Designing a nanobody against a glutaredoxin domain-containing protein

The nanobody covers one side of a helix and the neighbouring loops on its target, a glutaredoxin domain-containing protein. This surface mixes hydrophobic side chains with polar ones and with exposed backbone. Any effect on binding described here is predicted by computer, and structures and outcomes alike are computed rather than measured.

Target sequence: MANVIIYTTPTCVYCRAAKEFFQENGVQYEEKDVAKDEQARNDMVQKSGQLGVPVIDVGGEIVIGFDESRLKELLNIK

Starting nanobody: EVQLVESGGGLVKPGGSLRLSCAASGFTSDDNIDAWFRQAPGKEREFVSAISWEGLTHYADSVKGRFTISRDNAKNSLYLQMNSLRAEDTAVYYCARALNEKSIEKEESYDYWGQGTLVTVSS

A model of the two together, with the target as the first chain:
Amino acid sequence: MANVIIYTTPTCVYCRAAKEFFQENGVQYEEKDVAKDEQARNDMVQKSGQLGVPVIDVGGEIVIGFDESRLKELLNIK
Amino acid sequence: EVQLVESGGGLVKPGGSLRLSCAASGFTSDDNIDAWFRQAPGKEREFVSAISWEGLTHYADSVKGRFTISRDNAKNSLYLQMNSLRAEDTAVYYCARALNEKSIEKEESYDYWGQGTLVTVSS
Repeated sequence: MANVIIYTTPTCVYCRAAKEFFQENGVQYEEKDVAKDEQARNDMVQKSGQLGVPVIDVGGEIVIGFDESRLKELLNIK
Repeated sequence: EVQLVESGGGLVKPGGSLRLSCAASGFTSDDNIDAWFRQAPGKEREFVSAISWEGLTHYADSVKGRFTISRDNAKNSLYLQMNSLRAEDTAVYYCARALNEKSIEKEESYDYWGQGTLVTVSS
């Protein structure tokens, strides 16, 4: 099972869409709220170079934004 | 016309404080990243701090805990509060704005730049 981390903020529409996608496909994930967690925010910048959300880490592969096609590929979803 | 104008630089003694302002005009979109960079004499311009439209902040290690970036979206103004100033903070400070959120610590990622404001920290 790939380790999935999603970096989010409470008001992020595409973050909500990504979480719904994970839930619909039975993907387990860890959510990190970068609005209130400075360490998570620093981690996100280290991994992605950006402050924008969502940033999704699938087993070390960094996906910028809710790229559904890329996520399906990485997670072996039809 | 897009324009960034810095102000607030000056001479200050070590341990002192200074607040820089950057007025932005001509922008019509959100999702911008605003940042402060600085360039000391004879050195390359280096990242100081960045703030997202949503208010998320990021700092270079050298200024963390001493500098605070903030933004007033209603006034389209960016600020840098600099406390516990040291001689090594002497530099020309630039505000910058990026339309894309890639590589926020790299100056190449920023599309618009101000003219700079000089901060001198000296006894």

Numbering runs sequentially along each chain, not by an antibody scheme. Target residues are always marked as such, and all others are the binder's. In the starting CDR2 loop, S52 rests on target L51, L56 on target V34, A35 and R41, and H58 on target V45 and L51, while T57 makes a backbone hydrogen bond to target R41. In CDR3, E101 hydrogen-bonds to the backbone of target G52, S103 and I104 pair backbone to backbone with target G49, and I104 lies against target V45 and L51. Each variant is made from and compared with the working design, meaning the best so far.

1. What does L56E + E101N do to the starting nanobody? It ranks worse, and the start remains the working design. The variant cannot be placed reliably on the target, so its contacts are unknown. A charge beside hydrophobic target V34 and A35 may be unfavorable, and the shorter asparagine may not reach target G52.

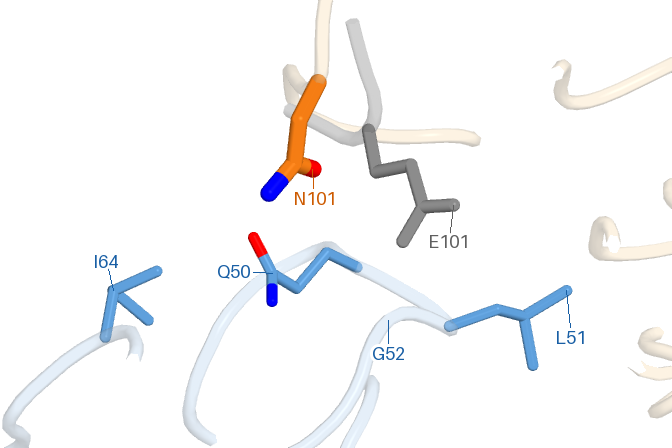
E101N overlaid on the earlier pose near target Q50, L51 and G52, with the old side chain gray, the new one orange and target residues blue. Here and below, any dashes link polar atoms that lie close in one sampled model; the description keeps to bonds found in a majority of the models.

2. How does I33V + K102R + S103N + I104V fare? It scores above the start and becomes the working design. Both backbone bonds to target G49 persist, and V104 keeps target L51 but loses target V45. V33 in CDR1 makes no lasting contact, and R102 only grazes the target. Elsewhere, target L51 gains packing from L56 and a backbone bond with E101. A closer fit around that leucine may explain the gain, though no single change can be credited.

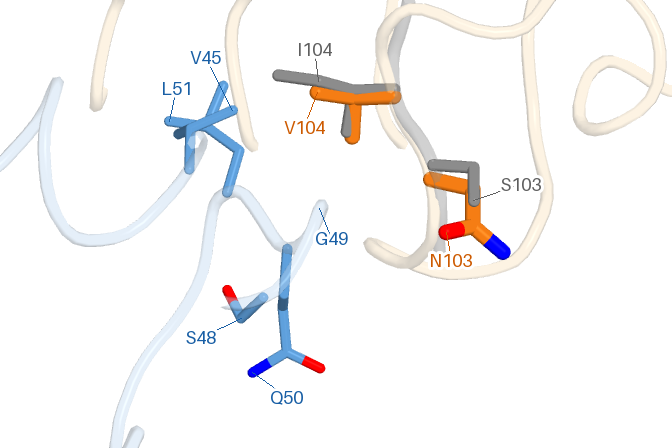
I104V and S103N beside target V45, G49 and L51.

3. What follows from A50L + L56F + R102G? The combination is predicted to be very damaging and is dropped. A50 in CDR2 had just brushed target L51, while L56 sat among target T9, V34, A35, R41 and L51. No dependable arrangement now emerges. Two larger side chains may crowd this area, and glycine may loosen CDR3.

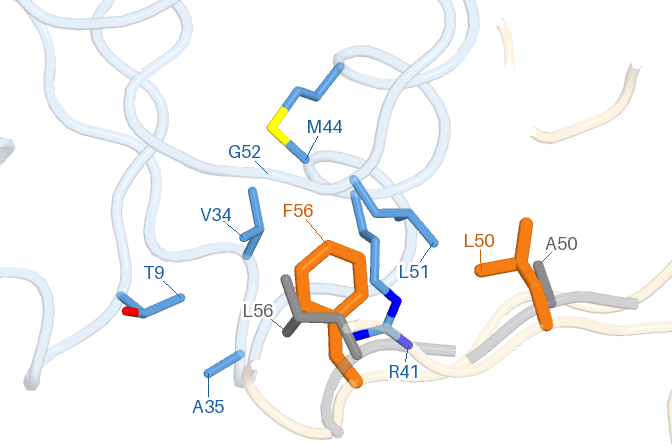
L56F and A50L near target V34, A35, R41 and L51.

4. Where does I51W + L56Y + E101Q rank? Far worse than the working design, which stays. Previously I51 in CDR2 hardly met the target, L56 filled the patch around target V34, and E101 lay against target L51 with a backbone bond. The new complex is too uncertain to read. Glutamine could in principle keep that bond, so the bulky aromatics are plausible, but unproven, causes.

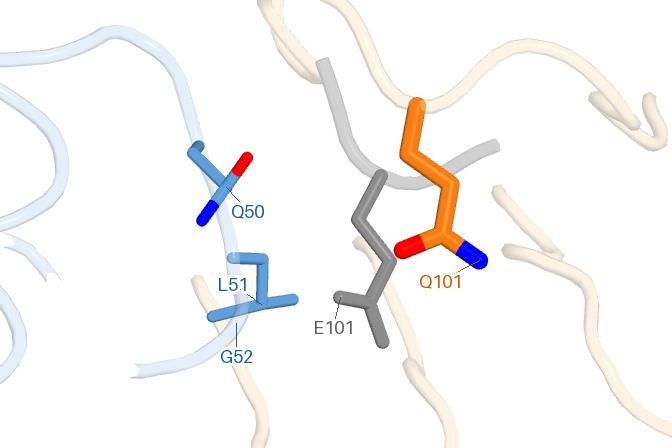
E101Q overlaid on the earlier pose beside target Q50, L51 and G52.

5. What is the effect of L56Y + T57Q? The variant scores far below the working design and is discarded. Both original residues engaged target R41, through packing and a backbone bond respectively, and the model no longer settles on a placement. An aromatic ring may fit poorly where leucine sat, although glutamine could also contribute.

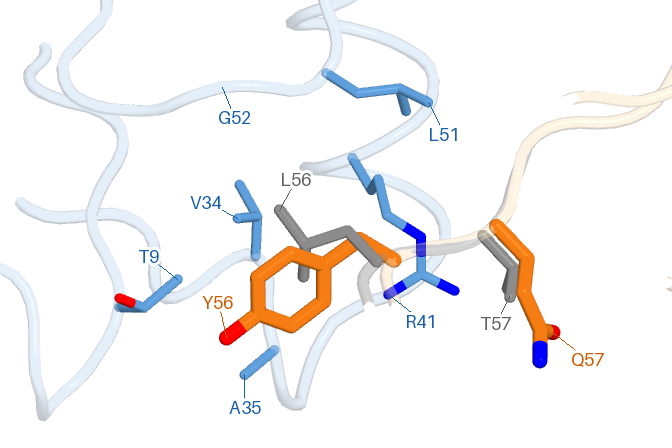
L56Y and T57Q near target V34, A35 and R41.

6. How does A50V + S52R compare? It ranks far worse and is not kept. Both small residues lay by target L51, S52 closely and A50 marginally, and their replacements yield no trustworthy complex. There may be too little room, and arginine also brings a charge toward a hydrophobic side chain.

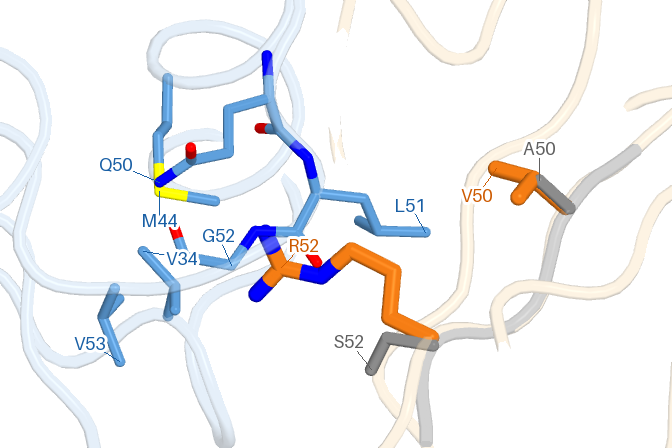
S52R and A50V overlaid on the earlier pose around target L51, G52 and V53.

7. What happens with T57S + N100T + E105M? The changes are predicted to be tolerated, ranking about the same, and the working design stands. S57 preserves the backbone bond to target R41, and position 100 still has no stable contact. M105 packs against target V45, which glutamate only skimmed. H58 gains packing with target N42, and E101 gains bonds to the backbone of target L51 and G52. However, L56 loses target T9, and both L56 and H58 lose target L51, so gains and losses may cancel.

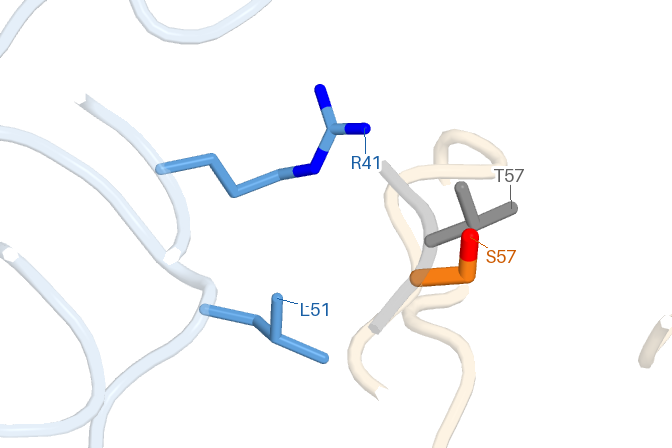
T57S beside target R41 and L51.

8. How does T57S + H58Y score? About level with the working design, so it is not adopted. Serine again keeps the bond to target R41. Tyrosine covers target V45 and L51 as histidine did, but exchanges a hydrogen bond to target N42 for packing there and a bond to target Q46. Either polar ring appears to suit this partly polar helix face.

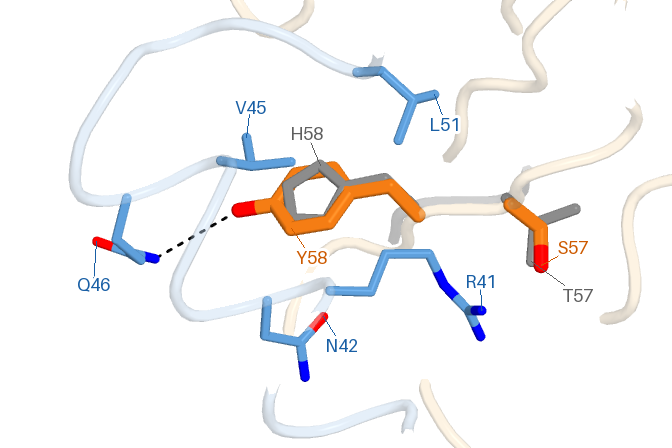
H58Y and T57S along target R41, N42, V45 and Q46.

9. What comes of L56E + H58V + E101H + V104Q? This set is predicted to be severely damaging and is left behind. All four original residues touched target L51, and no reliable contacts can be assigned afterward. Polar groups at 56 and 104, with the loss of the ring at 58, probably strip much of the cover from that leucine.

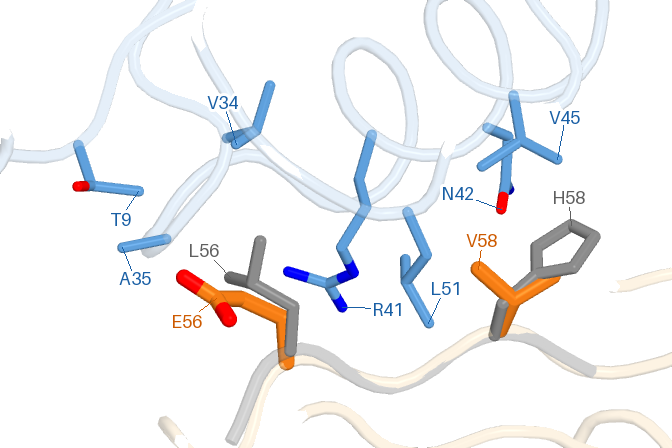
L56E and H58V overlaid on the earlier pose near target V34, R41, V45 and L51.

10. Where does I51F + H58Y land? It ranks better, and both changes are carried forward. Y58 again gives up histidine's bond to target N42, bonds to target Q46 and lies across target N42, V45 and L51. F51, like isoleucine, scarcely reaches target L51. Since H58Y brought no gain alongside T57S, phenylalanine may contribute, but the contacts do not show how.

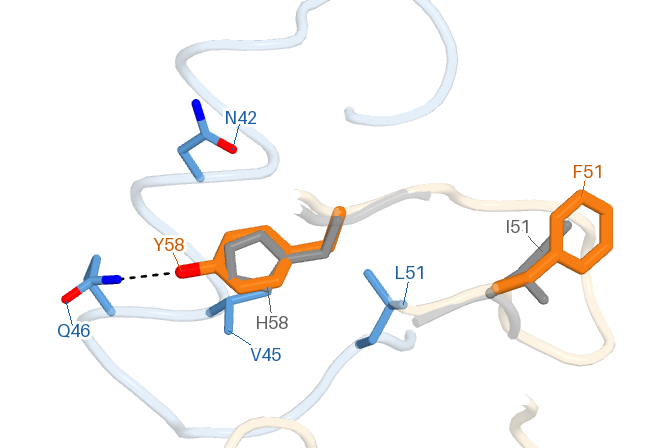
H58Y and I51F with target N42, V45, Q46 and L51.

11. What does F51I + A98R + E101T bring? It scores below the working design, which is retained. Position 51 stays peripheral, and R98 in CDR3 lightly touches target Q50 where alanine had no regular contact. T101 replaces glutamate's packing and backbone bond at target L51 with a backbone bond to target Q50, while N103 loses its bond to target G49. Either this rearrangement or the changes at 51 and 98 could be responsible.

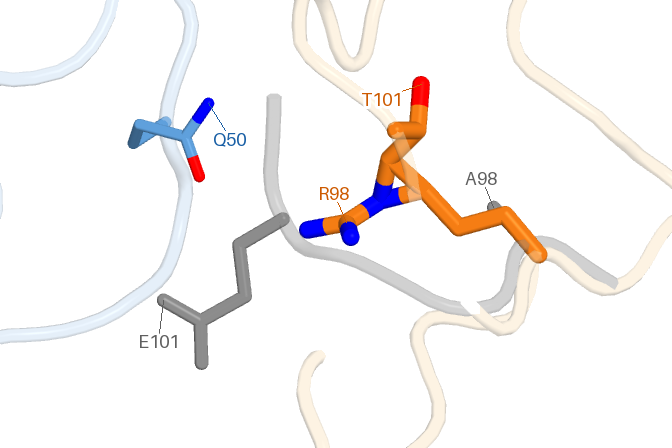
E101T and A98R near target Q50, with the old binder overlaid on the new pose.

12. How does A50F + E54M + L56A + T57D perform? It ranks far worse and is set aside. A50 and E54 had sat at the fringe of target L51, while L56 and T57 held target R41. The variant has no well-defined position on the target. Alanine probably leaves the leucine's patch underfilled, and phenylalanine may crowd the interface, but four simultaneous CDR2 changes obscure the cause.

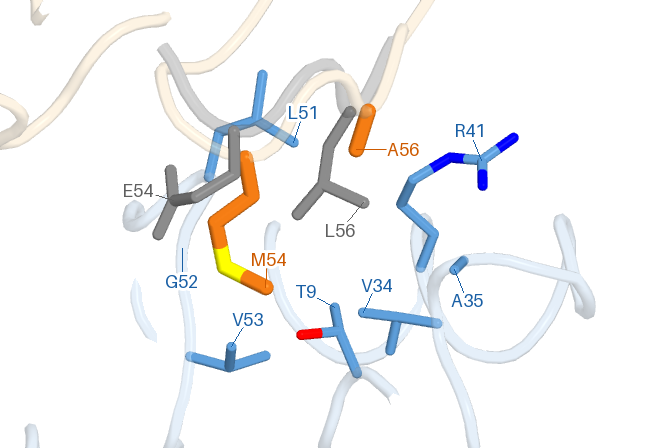
L56A and E54M overlaid on the earlier pose near target T9, V34, R41 and L51.

13. What is the result of T57S + E101P? The pair is predicted to be advantageous and enters the working design. S57 retains the bond to target R41. Position 101 leaves target L51, both P101 and R102 form backbone bonds to target Q50, and N103 loses its bond to target G49. T57S appeared earlier in neutral variants, so proline is the likelier contributor, perhaps by stiffening CDR3. Variant 11 shifted similarly without the R102 bond, so the shift alone does not explain the gain.

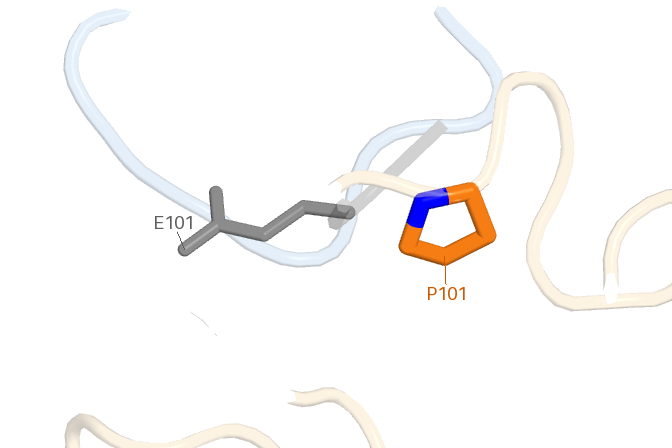
E101P with the old binder overlaid on the new pose and no target residue near enough to draw.

14. How does A50R + E54R + Y58F + P101I turn out? It scores far below the working design and goes no further. Y58 had spanned target N42, V45 and L51, and P101 had bonded to target Q50, but the new contacts cannot be resolved. Two long, charged arginines near target L51 may be hard to accommodate, and the tyrosine hydroxyl and proline's rigidity disappear too.

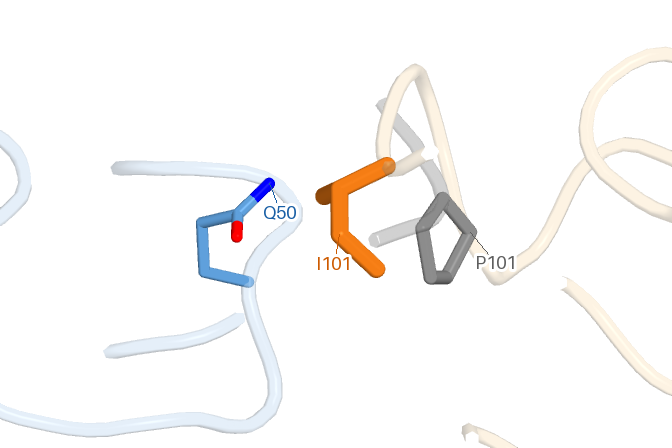
P101I overlaid on the earlier pose beside target Q50.

15. What about S57G + Y58I + P101S? These changes are predicted to be highly damaging, and the working design holds. The old residues engaged target R41, the helix around target V45, and target Q50, respectively. No convincing complex replaces that arrangement. Glycine and serine may make both loops too flexible, while isoleucine lacks a broad ring to lay against the helix.

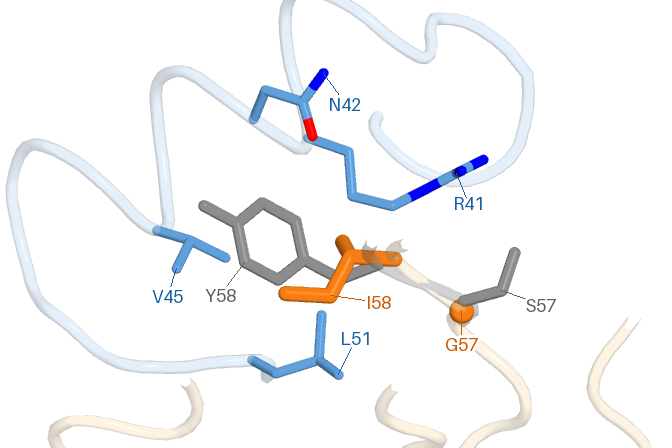
Y58I and S57G beside target R41, N42, V45 and L51.

16. Where does S57N + Y58H + E105L stand? It ranks better and becomes the working design. N57 keeps the backbone bond to target R41 and adds another hydrogen bond to it. H58 retains tyrosine's packing and bonds to target N42. L105 settles against target V45, where glutamate had no steady contact. Polar and hydrophobic groups each find a matching partner on the helix, though their contributions cannot be separated.

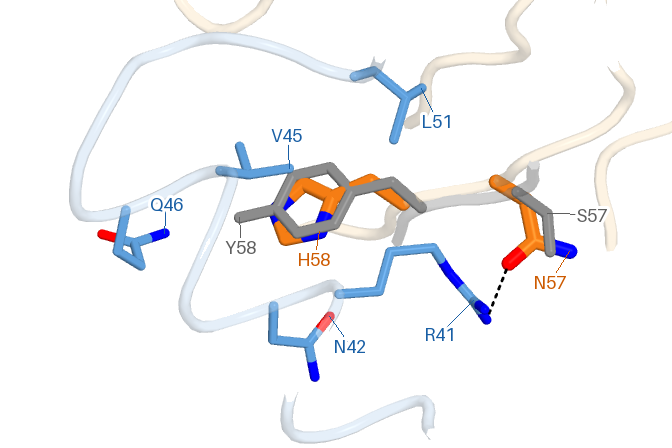
Y58H and S57N along target R41, N42, V45 and Q46.

17. What does F51Y + S52M + N103L + V104T do? It scores far below the working design and is not retained. S52 and V104 had flanked target L51, N103 had rested on target G49, and F51 was marginal. The variant's placement is uncertain. Methionine may overfill the space at 52, and threonine puts a hydroxyl into a hydrophobic contact.

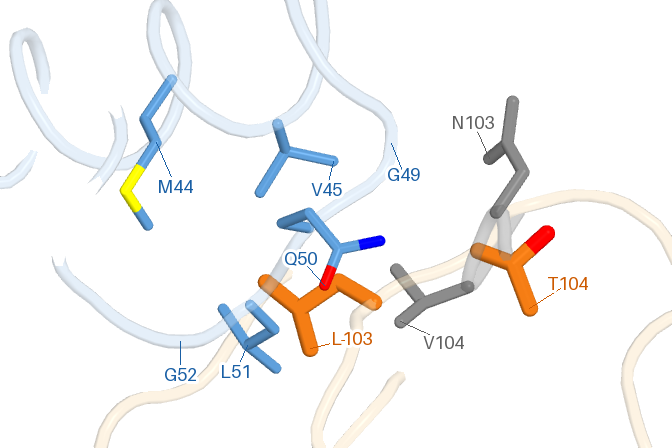
N103L and V104T overlaid on the earlier pose near target V45, G49 and L51.

The best design overall is variant 16, which differs from the start by I33V + I51F + T57N + E101P + K102R + S103N + I104V + E105L. It ranks far better than the start, and its interface is predicted with moderate confidence.

Final sequence: EVQLVESGGGLVKPGGSLRLSCAASGFTSDDNVDAWFRQAPGKEREFVSAFSWEGLNHYADSVKGRFTISRDNAKNSLYLQMNSLRAEDTAVYYCARALNPRNVLKEESYDYWGQGTLVTVSS

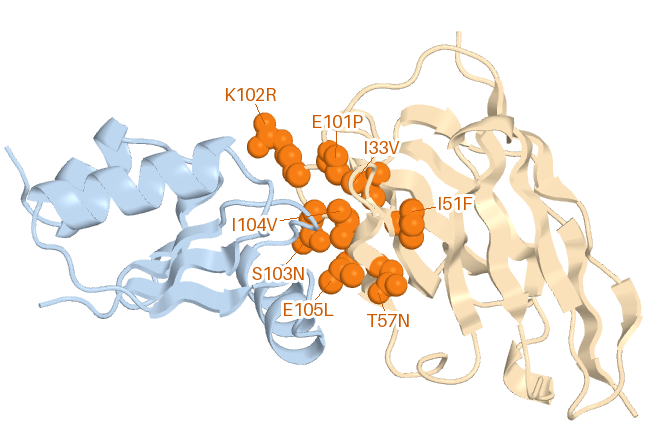
The whole final complex, with the target pale blue, the binder pale orange and side chains that differ from the start as orange spheres.

The predictions favor a binder that surrounds target L51 with a small serine at 52, leucine at 56, a polar ring at 58 and an aliphatic residue such as valine at 104. L56 also covers target T9, V34, A35 and R41, and every variant replacing it ranks worse, though always with other changes present. Along the helix, the best design pairs N57 with target R41, H58 with target N42 and hydrophobic L105 with target V45. Threonine or serine at 57 and tyrosine at 58 also fit. On the target's loops, the favored contacts are largely hydrogen bonds: E54 to target T9 and T11, and backbone bonds from P101 and R102 to target Q50 and from V104 to target G49.

What to avoid is inferred from combined changes, so it is less certain for any single position. The predictions disfavor larger residues at 50 and 52, acidic, aromatic or very small ones at 56, loss of the polar ring at 58, and polar side chains at 104. At 101, of the residues tried, they favor only glutamate and proline, with proline in the best design.